Student: The target is a bacterial protein with an activator of Hsp90 ATPase homologue 1/2-like C-terminal domain. Its site combines helices, strands and loops, with aromatic residues and methionines alongside charged side chains.

The target sequence is: MTTTSHRTATTSDRELVLTRHIEAPREKLFKAWTTPELLTQWFAPKPWSTPRAELDVRPGGANFVVMRGPDGTDFPNRGVYLEVVPNERLVFTDAYTEAWKPSEKPFMTVVLTFEEEAGPNGPGTRYTARVMHWTVADREAHEKMGFHEGWGQCTDQLAELVGAPKPTA

The starting design, a 69-residue minibinder, is: SKAIEKIKKIFADKSLSDAEAFLKVVDVVEKLNIKDELEKMKIPKLTYKYLGPGSIGFQILRELKKYLN

In silico complex, binder last:
Amino acid sequence: MTTTSHRTATTSDRELVLTRHIEAPREKLFKAWTTPELLTQWFAPKPWSTPRAELDVRPGGANFVVMRGPDGTDFPNRGVYLEVVPNERLVFTDAYTEAWKPSEKPFMTVVLTFEEEAGPNGPGTRYTARVMHWTVADREAHEKMGFHEGWGQCTDQLAELVGAPKPTA
Amino acid sequence: SKAIEKIKKIFADKSLSDAEAFLKVVDVVEKLNIKDELEKMKIPKLTYKYLGPGSIGFQILRELKKYLN
Repeated sequence: MTTTSHRTATTSDRELVLTRHIEAPREKLFKAWTTPELLTQWFAPKPWSTPRAELDVRPGGANFVVMRGPDGTDFPNRGVYLEVVPNERLVFTDAYTEAWKPSEKPFMTVVLTFEEEAGPNGPGTRYTARVMHWTVADREAHEKMGFHEGWGQCTDQLAELVGAPKPTA
Repeated sequence: SKAIEKIKKIFADKSLSDAEAFLKVVDVVEKLNIKDELEKMKIPKLTYKYLGPGSIGFQILRELKKYLN
């Protein structure tokens, strides 16, 4: 699409991607994503919070994460894990609320990858969140909800939790 | 108000998906600058910067719909 301002919707038009270099071992990042007691400390972009997380980290295992808004309102989110490759890859979706039970309103599938990457102060991680949506309208709505700002802030909080400096592009 | 009537029409339109309704409501809130009106109604959730990941915006939209009924 390098020469035209208009193009037909594609899979890439339904994706939002954040990638960062984090100066921490990928094992720490993966653990922070898969340990409920750690996830609650960083997951929600401040001033939001995560009062509760219940994670059955295996393919087909359920995940349940509550986000709390600044006014105290709780927003439960349910999904299932599709792939779990320790320290390398984590895939989950809200298309199911538990294995084989379709949700009424699927919105996204998240692919996380944690690749080793040398950095200025030693080994680090190329952390990538690829978020796939069923329609362009869903992707546009997610972007308007603040995907770039929110996931970026969450990623800064993840780095802080594991003792790393602010992530870089 | 004029903005609230527009939002009620959006919710009444059964042809809109959740994403389409969300985008239209946010457009009304931003273009008509009704933050103060929403805060007076105790619905500040739609004015949050950085709403966070996932489908939380749709949950907030459903709460607004309940308040307007």

How do they meet?

Tutor: Nothing here is measured in a lab: structures and outcomes alike are computed predictions. The binder's second helix lies against target A137 to M145, a long loop reaches target W48, D71 and W151, and its fourth helix covers target F75 and F107. This is our working design until a variant improves on it.

Student: Does the variant with D18E, L23F and P44V retain, exceed or fall short of its binding?

Tutor: It is predicted to fall far short. In the second helix, D18 forms a salt bridge with target K105 and L23 rests on target E140, A141 and K144; loop residue P44 grazes target D71. Phenylalanine may crowd the helix contact, but the variant has no reliable pose to show it.

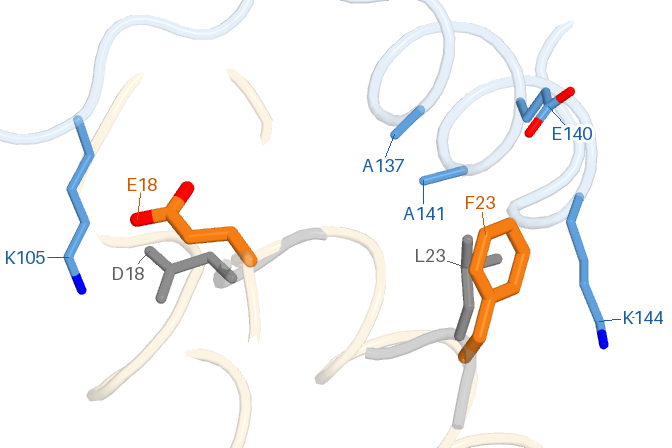
L23F and D18E, with old side chains gray and new ones orange, beside target K105, E140, A141 and K144 in blue. Each close-up shows one of several predicted models, with close polar atoms joined by dashes; the text goes by what most predictions agree on, which may be fewer bonds.

Student: Do L23S and I56V weaken or strengthen binding?

Tutor: They greatly weaken predicted binding, leaving the placement uncertain. Serine removes most of L23's nonpolar surface, while valine trims I56, which meets target W48, M67 and F75 from the fourth helix. Either loss could contribute.

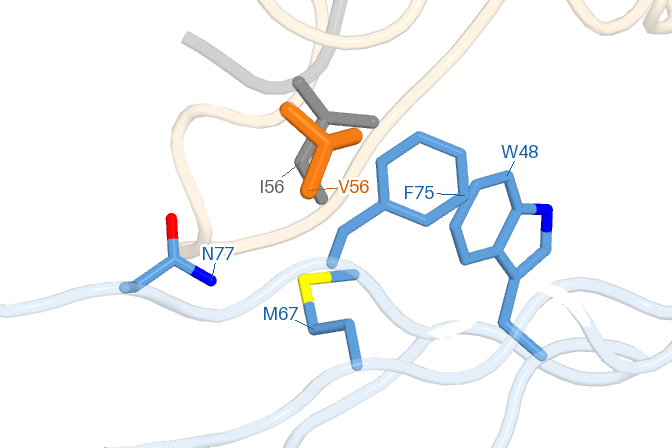
I56V with target W48, M67, F75 and N77.

Student: How does a variant with P44R, Y48F, L51S and G52M compare with the working design?

Tutor: It probably underperforms by a wide margin. In the binder's loop, Y48 hydrogen-bonds to target D71, L51 pairs backbones with target M145, and P44 and G52 only brush the target. Losing the tyrosine hydroxyl or altering the loop's flexibility might hurt, but the new contacts are unresolved.

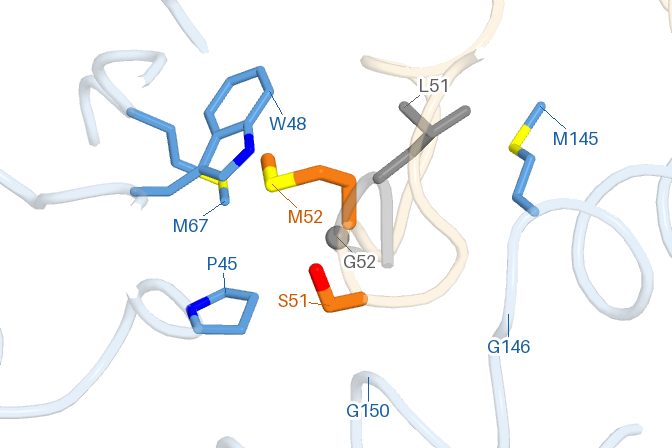
G52M and L51S with target P45, W48, M67 and M145.

Student: With G52F, P53F, I56V and Q59A, is the working design's binding retained, exceeded or diminished?

Tutor: Roughly retained, in the prediction. Where glycine offered little, F52 reaches target P45, M67, W151 and C154. F53 keeps proline's contact with target M67 and trades W151 for F43, N77 and M108. V56 keeps its partners, while A59 loses a hydrogen bond to target P76's backbone. Gains and losses may cancel, and the edits are not kept.

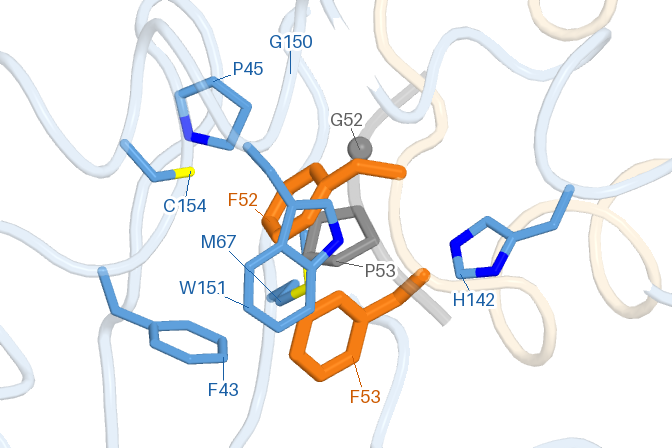
G52F and P53F with target F43, P45, M67, W151 and C154.

Student: Do P44K and Y48K strengthen or weaken binding?

Tutor: They are expected to weaken it sharply. Binder Y48 lies against target W48 and P70 and bonds to D71, near binder P44. Lysines might seem suited to that aspartate, but cannot reproduce a flat ring or proline's rigidity, and no dependable pose emerges.

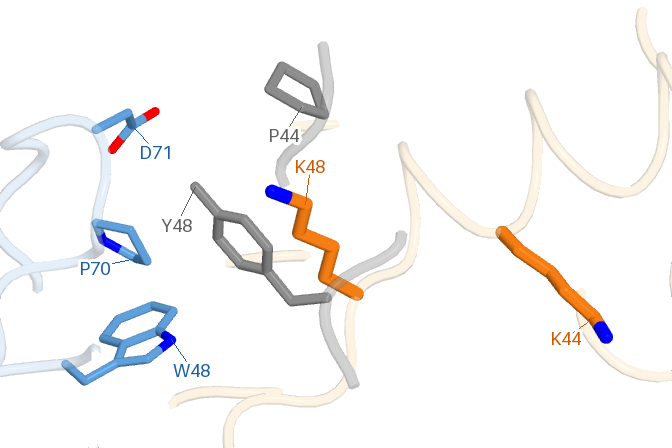
Y48K and P44K with target W48, P70 and D71.

Student: How do F22Y, L23F and L51Y affect the binder?

Tutor: It probably does far worse than the working design. F22 and L23 sit against the target helix around A141 and K144, and L51 against target M145. Every edit adds bulk, so crowding is plausible, though there is no trustworthy structure to check.

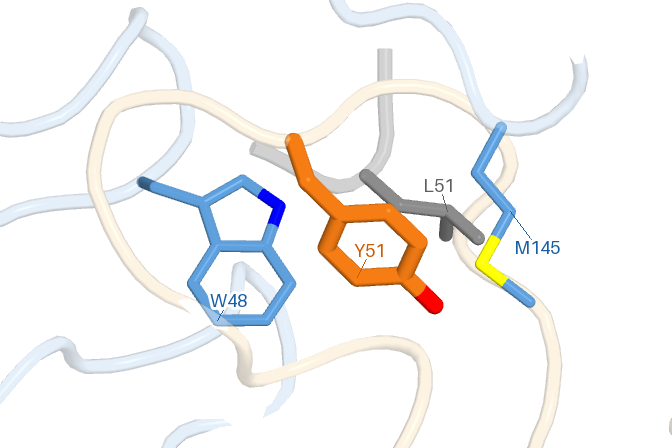
L51Y with target W48 and M145.

Student: Does the V26L, S55M, I56G and Q59A variant match, exceed or fall short of the working design?

Tutor: It is predicted to fall short, with no settled placement. Originally V26 touches target K144, S55 touches target F107, and I56 and Q59 share target F75. Glycine and alanine could leave that ring less covered.

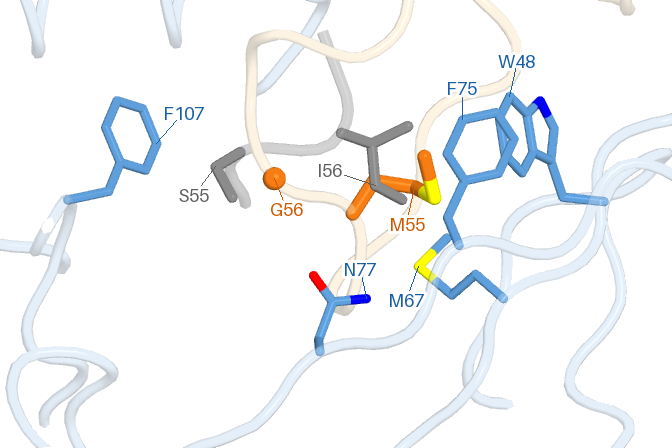
S55M and I56G, laid onto the earlier design's pose, with target W48, M67, F75 and F107.

Student: Is binding weaker or stronger with D18T, F22L and Y50H?

Tutor: Much weaker, as modelled. Threonine lacks the charge that pairs D18 with target K105, leucine removes F22's ring from target M145, and histidine shrinks a loop side chain resting on target E149. Without a clear pose, the cause stays open.

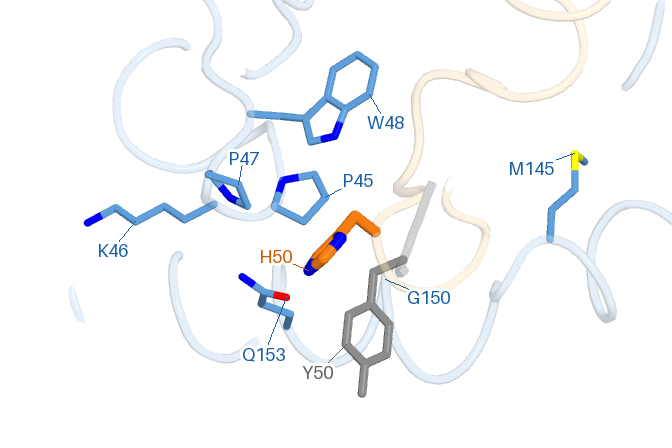
Y50H with target P45, W48, M145 and G150.

Student: How do I56G, Q59E and L61I fare against the working design?

Tutor: They probably underperform it. G56 gains a backbone hydrogen bond to target N77 but gives up packing against W48, M67 and F75. E59 stays on target F75 without the bond to P76, and position 61 makes no lasting contact either way. Binder I60 also leaves target F75, suggesting too little nonpolar coverage.

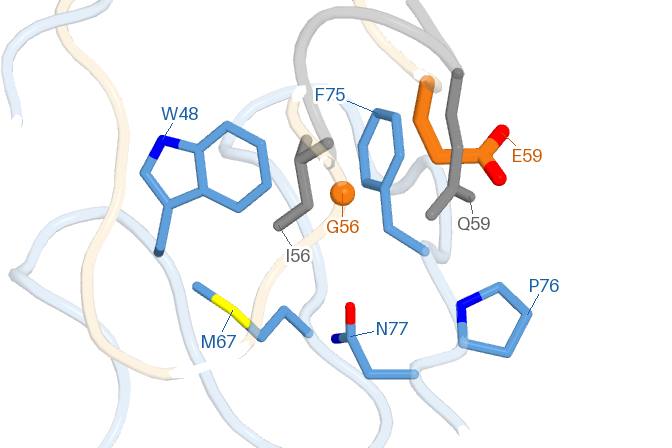
I56G and Q59E with target W48, M67, F75, P76 and N77.

Student: Do F22V, L51V, S55W and R62D retain the binding, exceed it or fall short?

Tutor: They roughly retain predicted binding, so the working design stays. W55 extends from target F107 to A141, H142 and M145, V51 preserves the backbone bond, and D62 removes a positive charge near target K105. Those gains may be offset as V22 loses target K144 and binder F58 loses target A141 and M145.

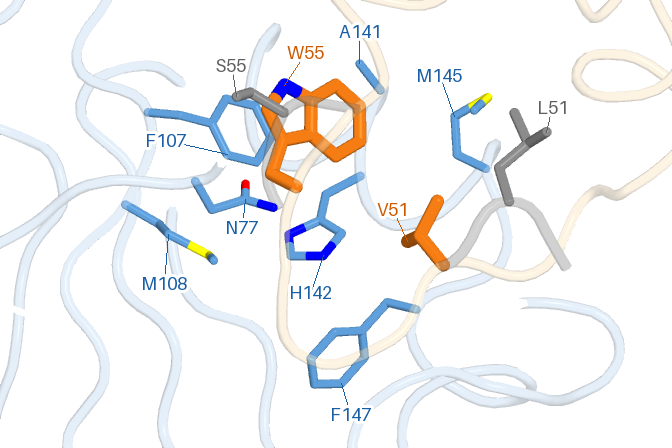
S55W and L51V with target F107, A141, H142 and M145.

Student: Do F22L and G52I weaken or strengthen binding?

Tutor: They weaken computed binding severely. Leucine may cover target A141, K144 and M145 less well than F22, and beta-branched isoleucine may strain the loop near target P45. Both are guesses, since the binder cannot be placed reliably.

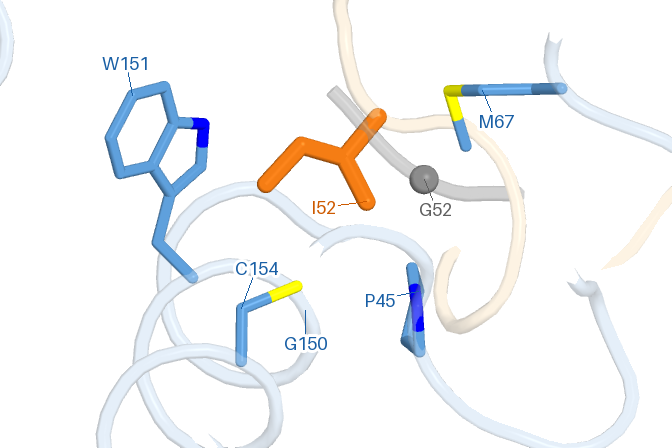
G52I with target P45, M67, W151 and C154.

Student: What is the effect of I7V, F22Y, I56S and G57A?

Tutor: The variant probably trails the working design badly. I7, in the first helix, has no stable target contact, and G57 only skims target M145. The other edits put hydroxyls at two largely nonpolar contacts, which could be costly, though the new geometry is uncertain.

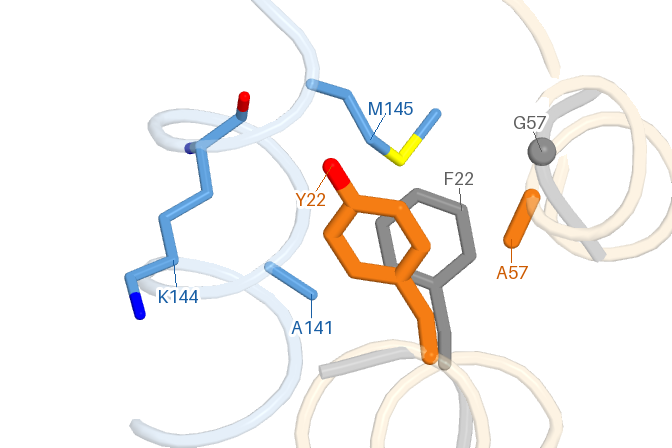
F22Y and G57A with target A141, K144 and M145.

Student: Does the L51V and S55Q variant retain, exceed or fall short of the current binding?

Tutor: It is expected to retain it, and is not adopted. V51 keeps the backbone bond to target M145, which needs no particular side chain. Q55 stays against target F107 and adds hydrogen bonds to D94 and the K105 backbone, without evident benefit.

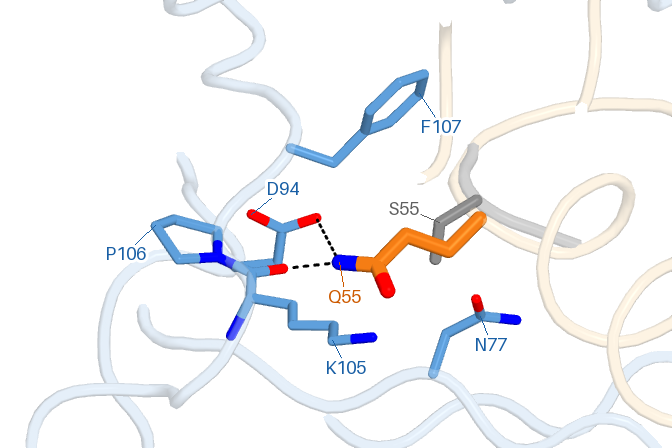
S55Q with target D94, K105 and F107.

Student: Do Y48F and F58K strengthen binding or weaken it?

Tutor: They are predicted to weaken it greatly, and no convincing pose remains. F48 lacks the hydroxyl that can bond to target D71. K58 puts a charge where phenylalanine meets target F107, A141 and M145, probably a poor home for it.

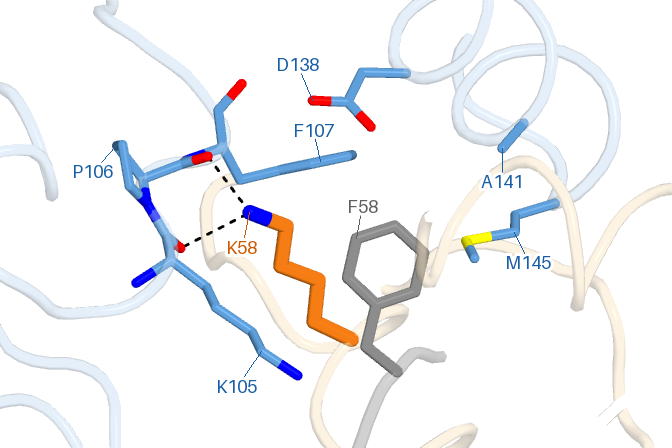
F58K with target K105, F107, A141 and M145.

Student: How do L51N, G52L, P53F and S55R compare with the working design?

Tutor: They probably outperform it, and this variant becomes the working design. N51 keeps the backbone bond to target M145. L52 reaches target F43, P45, M67, W151 and C154, a pocket glycine left largely empty, while F53 meets target F43, M67, N77 and M108. R55 forms a salt bridge with target D94 and hydrogen bonds to S103 and the D94 and K105 backbones. Nonpolar filling plus charge pairing is a likely explanation, though no edit is isolated.

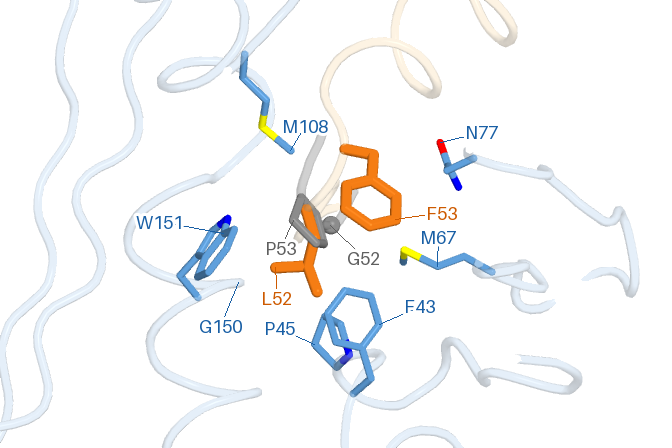
G52L and P53F with target F43, P45, M67, M108 and W151.

Student: Do A19S and Y67K retain, exceed or fall short of that new level?

Tutor: They exceed it in the prediction, and both carry forward. S19, in the second helix, keeps alanine's contacts with target A137 and D138 and adds a hydrogen bond to D138. Position 67, in the fourth helix, has no persistent contact before or after. The loop shifts too: binder Y48 pairs backbones with target M145, and binder K45 loses its salt bridge to target D71. The serine bond may therefore be only part of the gain.

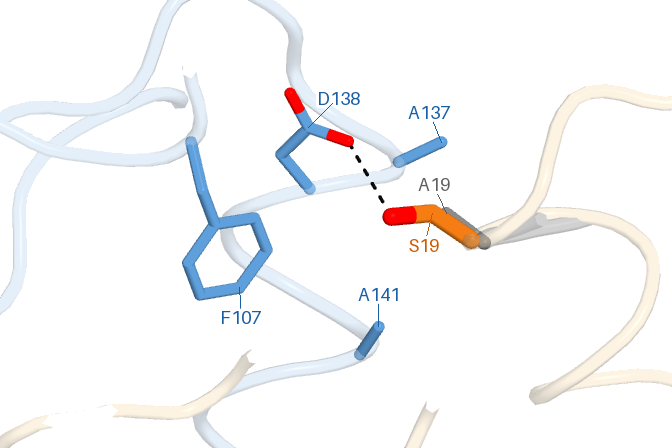
A19S with target A137, D138 and A141.

Student: Do K45F, I56V and F58L weaken or strengthen binding?

Tutor: They strengthen modelled binding and join the working design. Position 45 now lacks a steady partner with either residue. V56 keeps target W48 and F75 but loses M67, and L58 holds target F107 and M145 as phenylalanine did. Binder Y48 shifts its packing from target W48 to M145, while binder K49's backbone bonds to target W48. The loop may settle better; the edited residues' own contacts don't explain the gain.

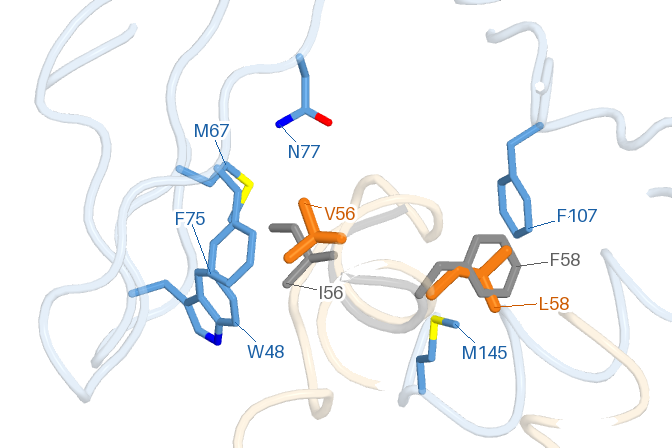
I56V and F58L with target W48, F75, F107 and M145.

Student: How do R55S and V56G affect this binder?

Tutor: It probably matches the working design, which stays unchanged. S55 exchanges the salt bridge with target D94 for a hydrogen bond to N77, and G56 hardly reaches target F75. Earlier variants with G56 did worse, so perhaps L52 and F53 now anchor the binder enough to spare these contacts.

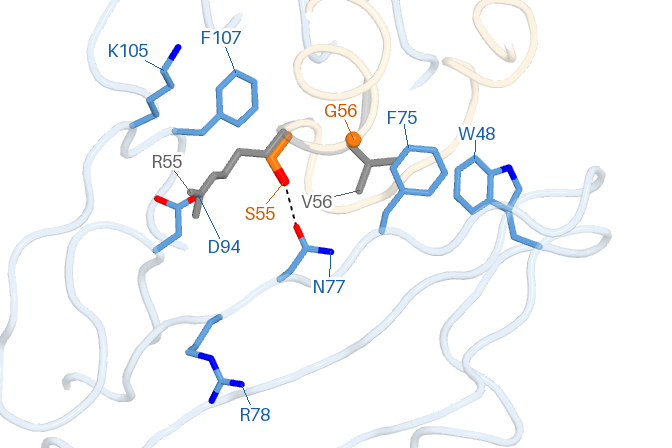
R55S and V56G with target W48, F75, N77 and D94.

Student: Does the F22W, L23T and R55Y variant retain, exceed or fall short of the working design's binding?

Tutor: It falls far short in predicted binding. W22 loses target K144, T23 loses target E140 and A141, and the salt bridge to K144 passes from binder E30 to D27. Y55 touches target N77, D94 and M108 but cannot pair charges. Since the previous variant tolerates losing R55, a disturbed second helix is a reasonable suspect, though tyrosine's bulk could also matter.

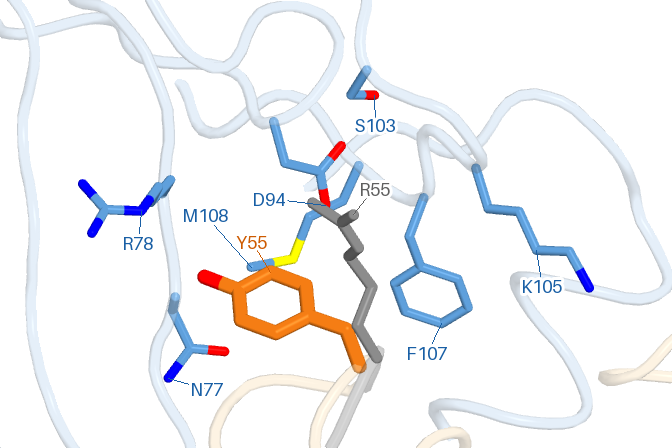
R55Y with target N77, D94, F107 and M108.

Student: Which design is best overall?

Tutor: The one carrying A19S, K45F, L51N, G52L, P53F, S55R, I56V, F58L and Y67K. It is predicted to bind far better than the start, with a confidently modelled interface.

Its sequence is: SKAIEKIKKIFADKSLSDSEAFLKVVDVVEKLNIKDELEKMKIPFLTYKYNLFGRVGLQILRELKKKLN

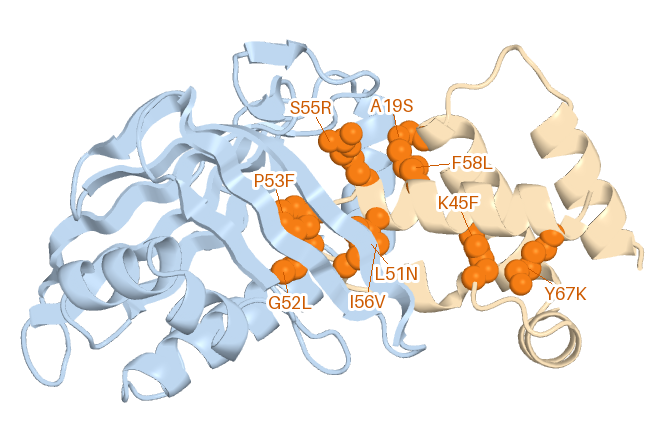
The whole final complex, with the target pale blue, the binder pale orange and side chains that differ from the start as orange spheres.

Student: What does this target want from a binder?

Tutor: The predictions favor leucine at binder position 52 and phenylalanine at 53, filling the pocket around target F43, M67 and W151, together with arginine at 55 facing target D94, although that arginine can be spared in one variant. They favor modest nonpolar side chains at 56 and 58, against target F75 and F107, and a loop backbone that bonds to target M145. In the second helix they favor F22 and L23 for packing, flanked by D18, S19 and E30 pairing with target K105, D138 and K144 respectively.

They disfavor every variant replacing binder D18, L23, P44 or Y48, most replacing F22, and those with lysine at 58 or with methionine or isoleucine at 52 beside P53. These edits all come in combinations, so each is a warning rather than a proven cause.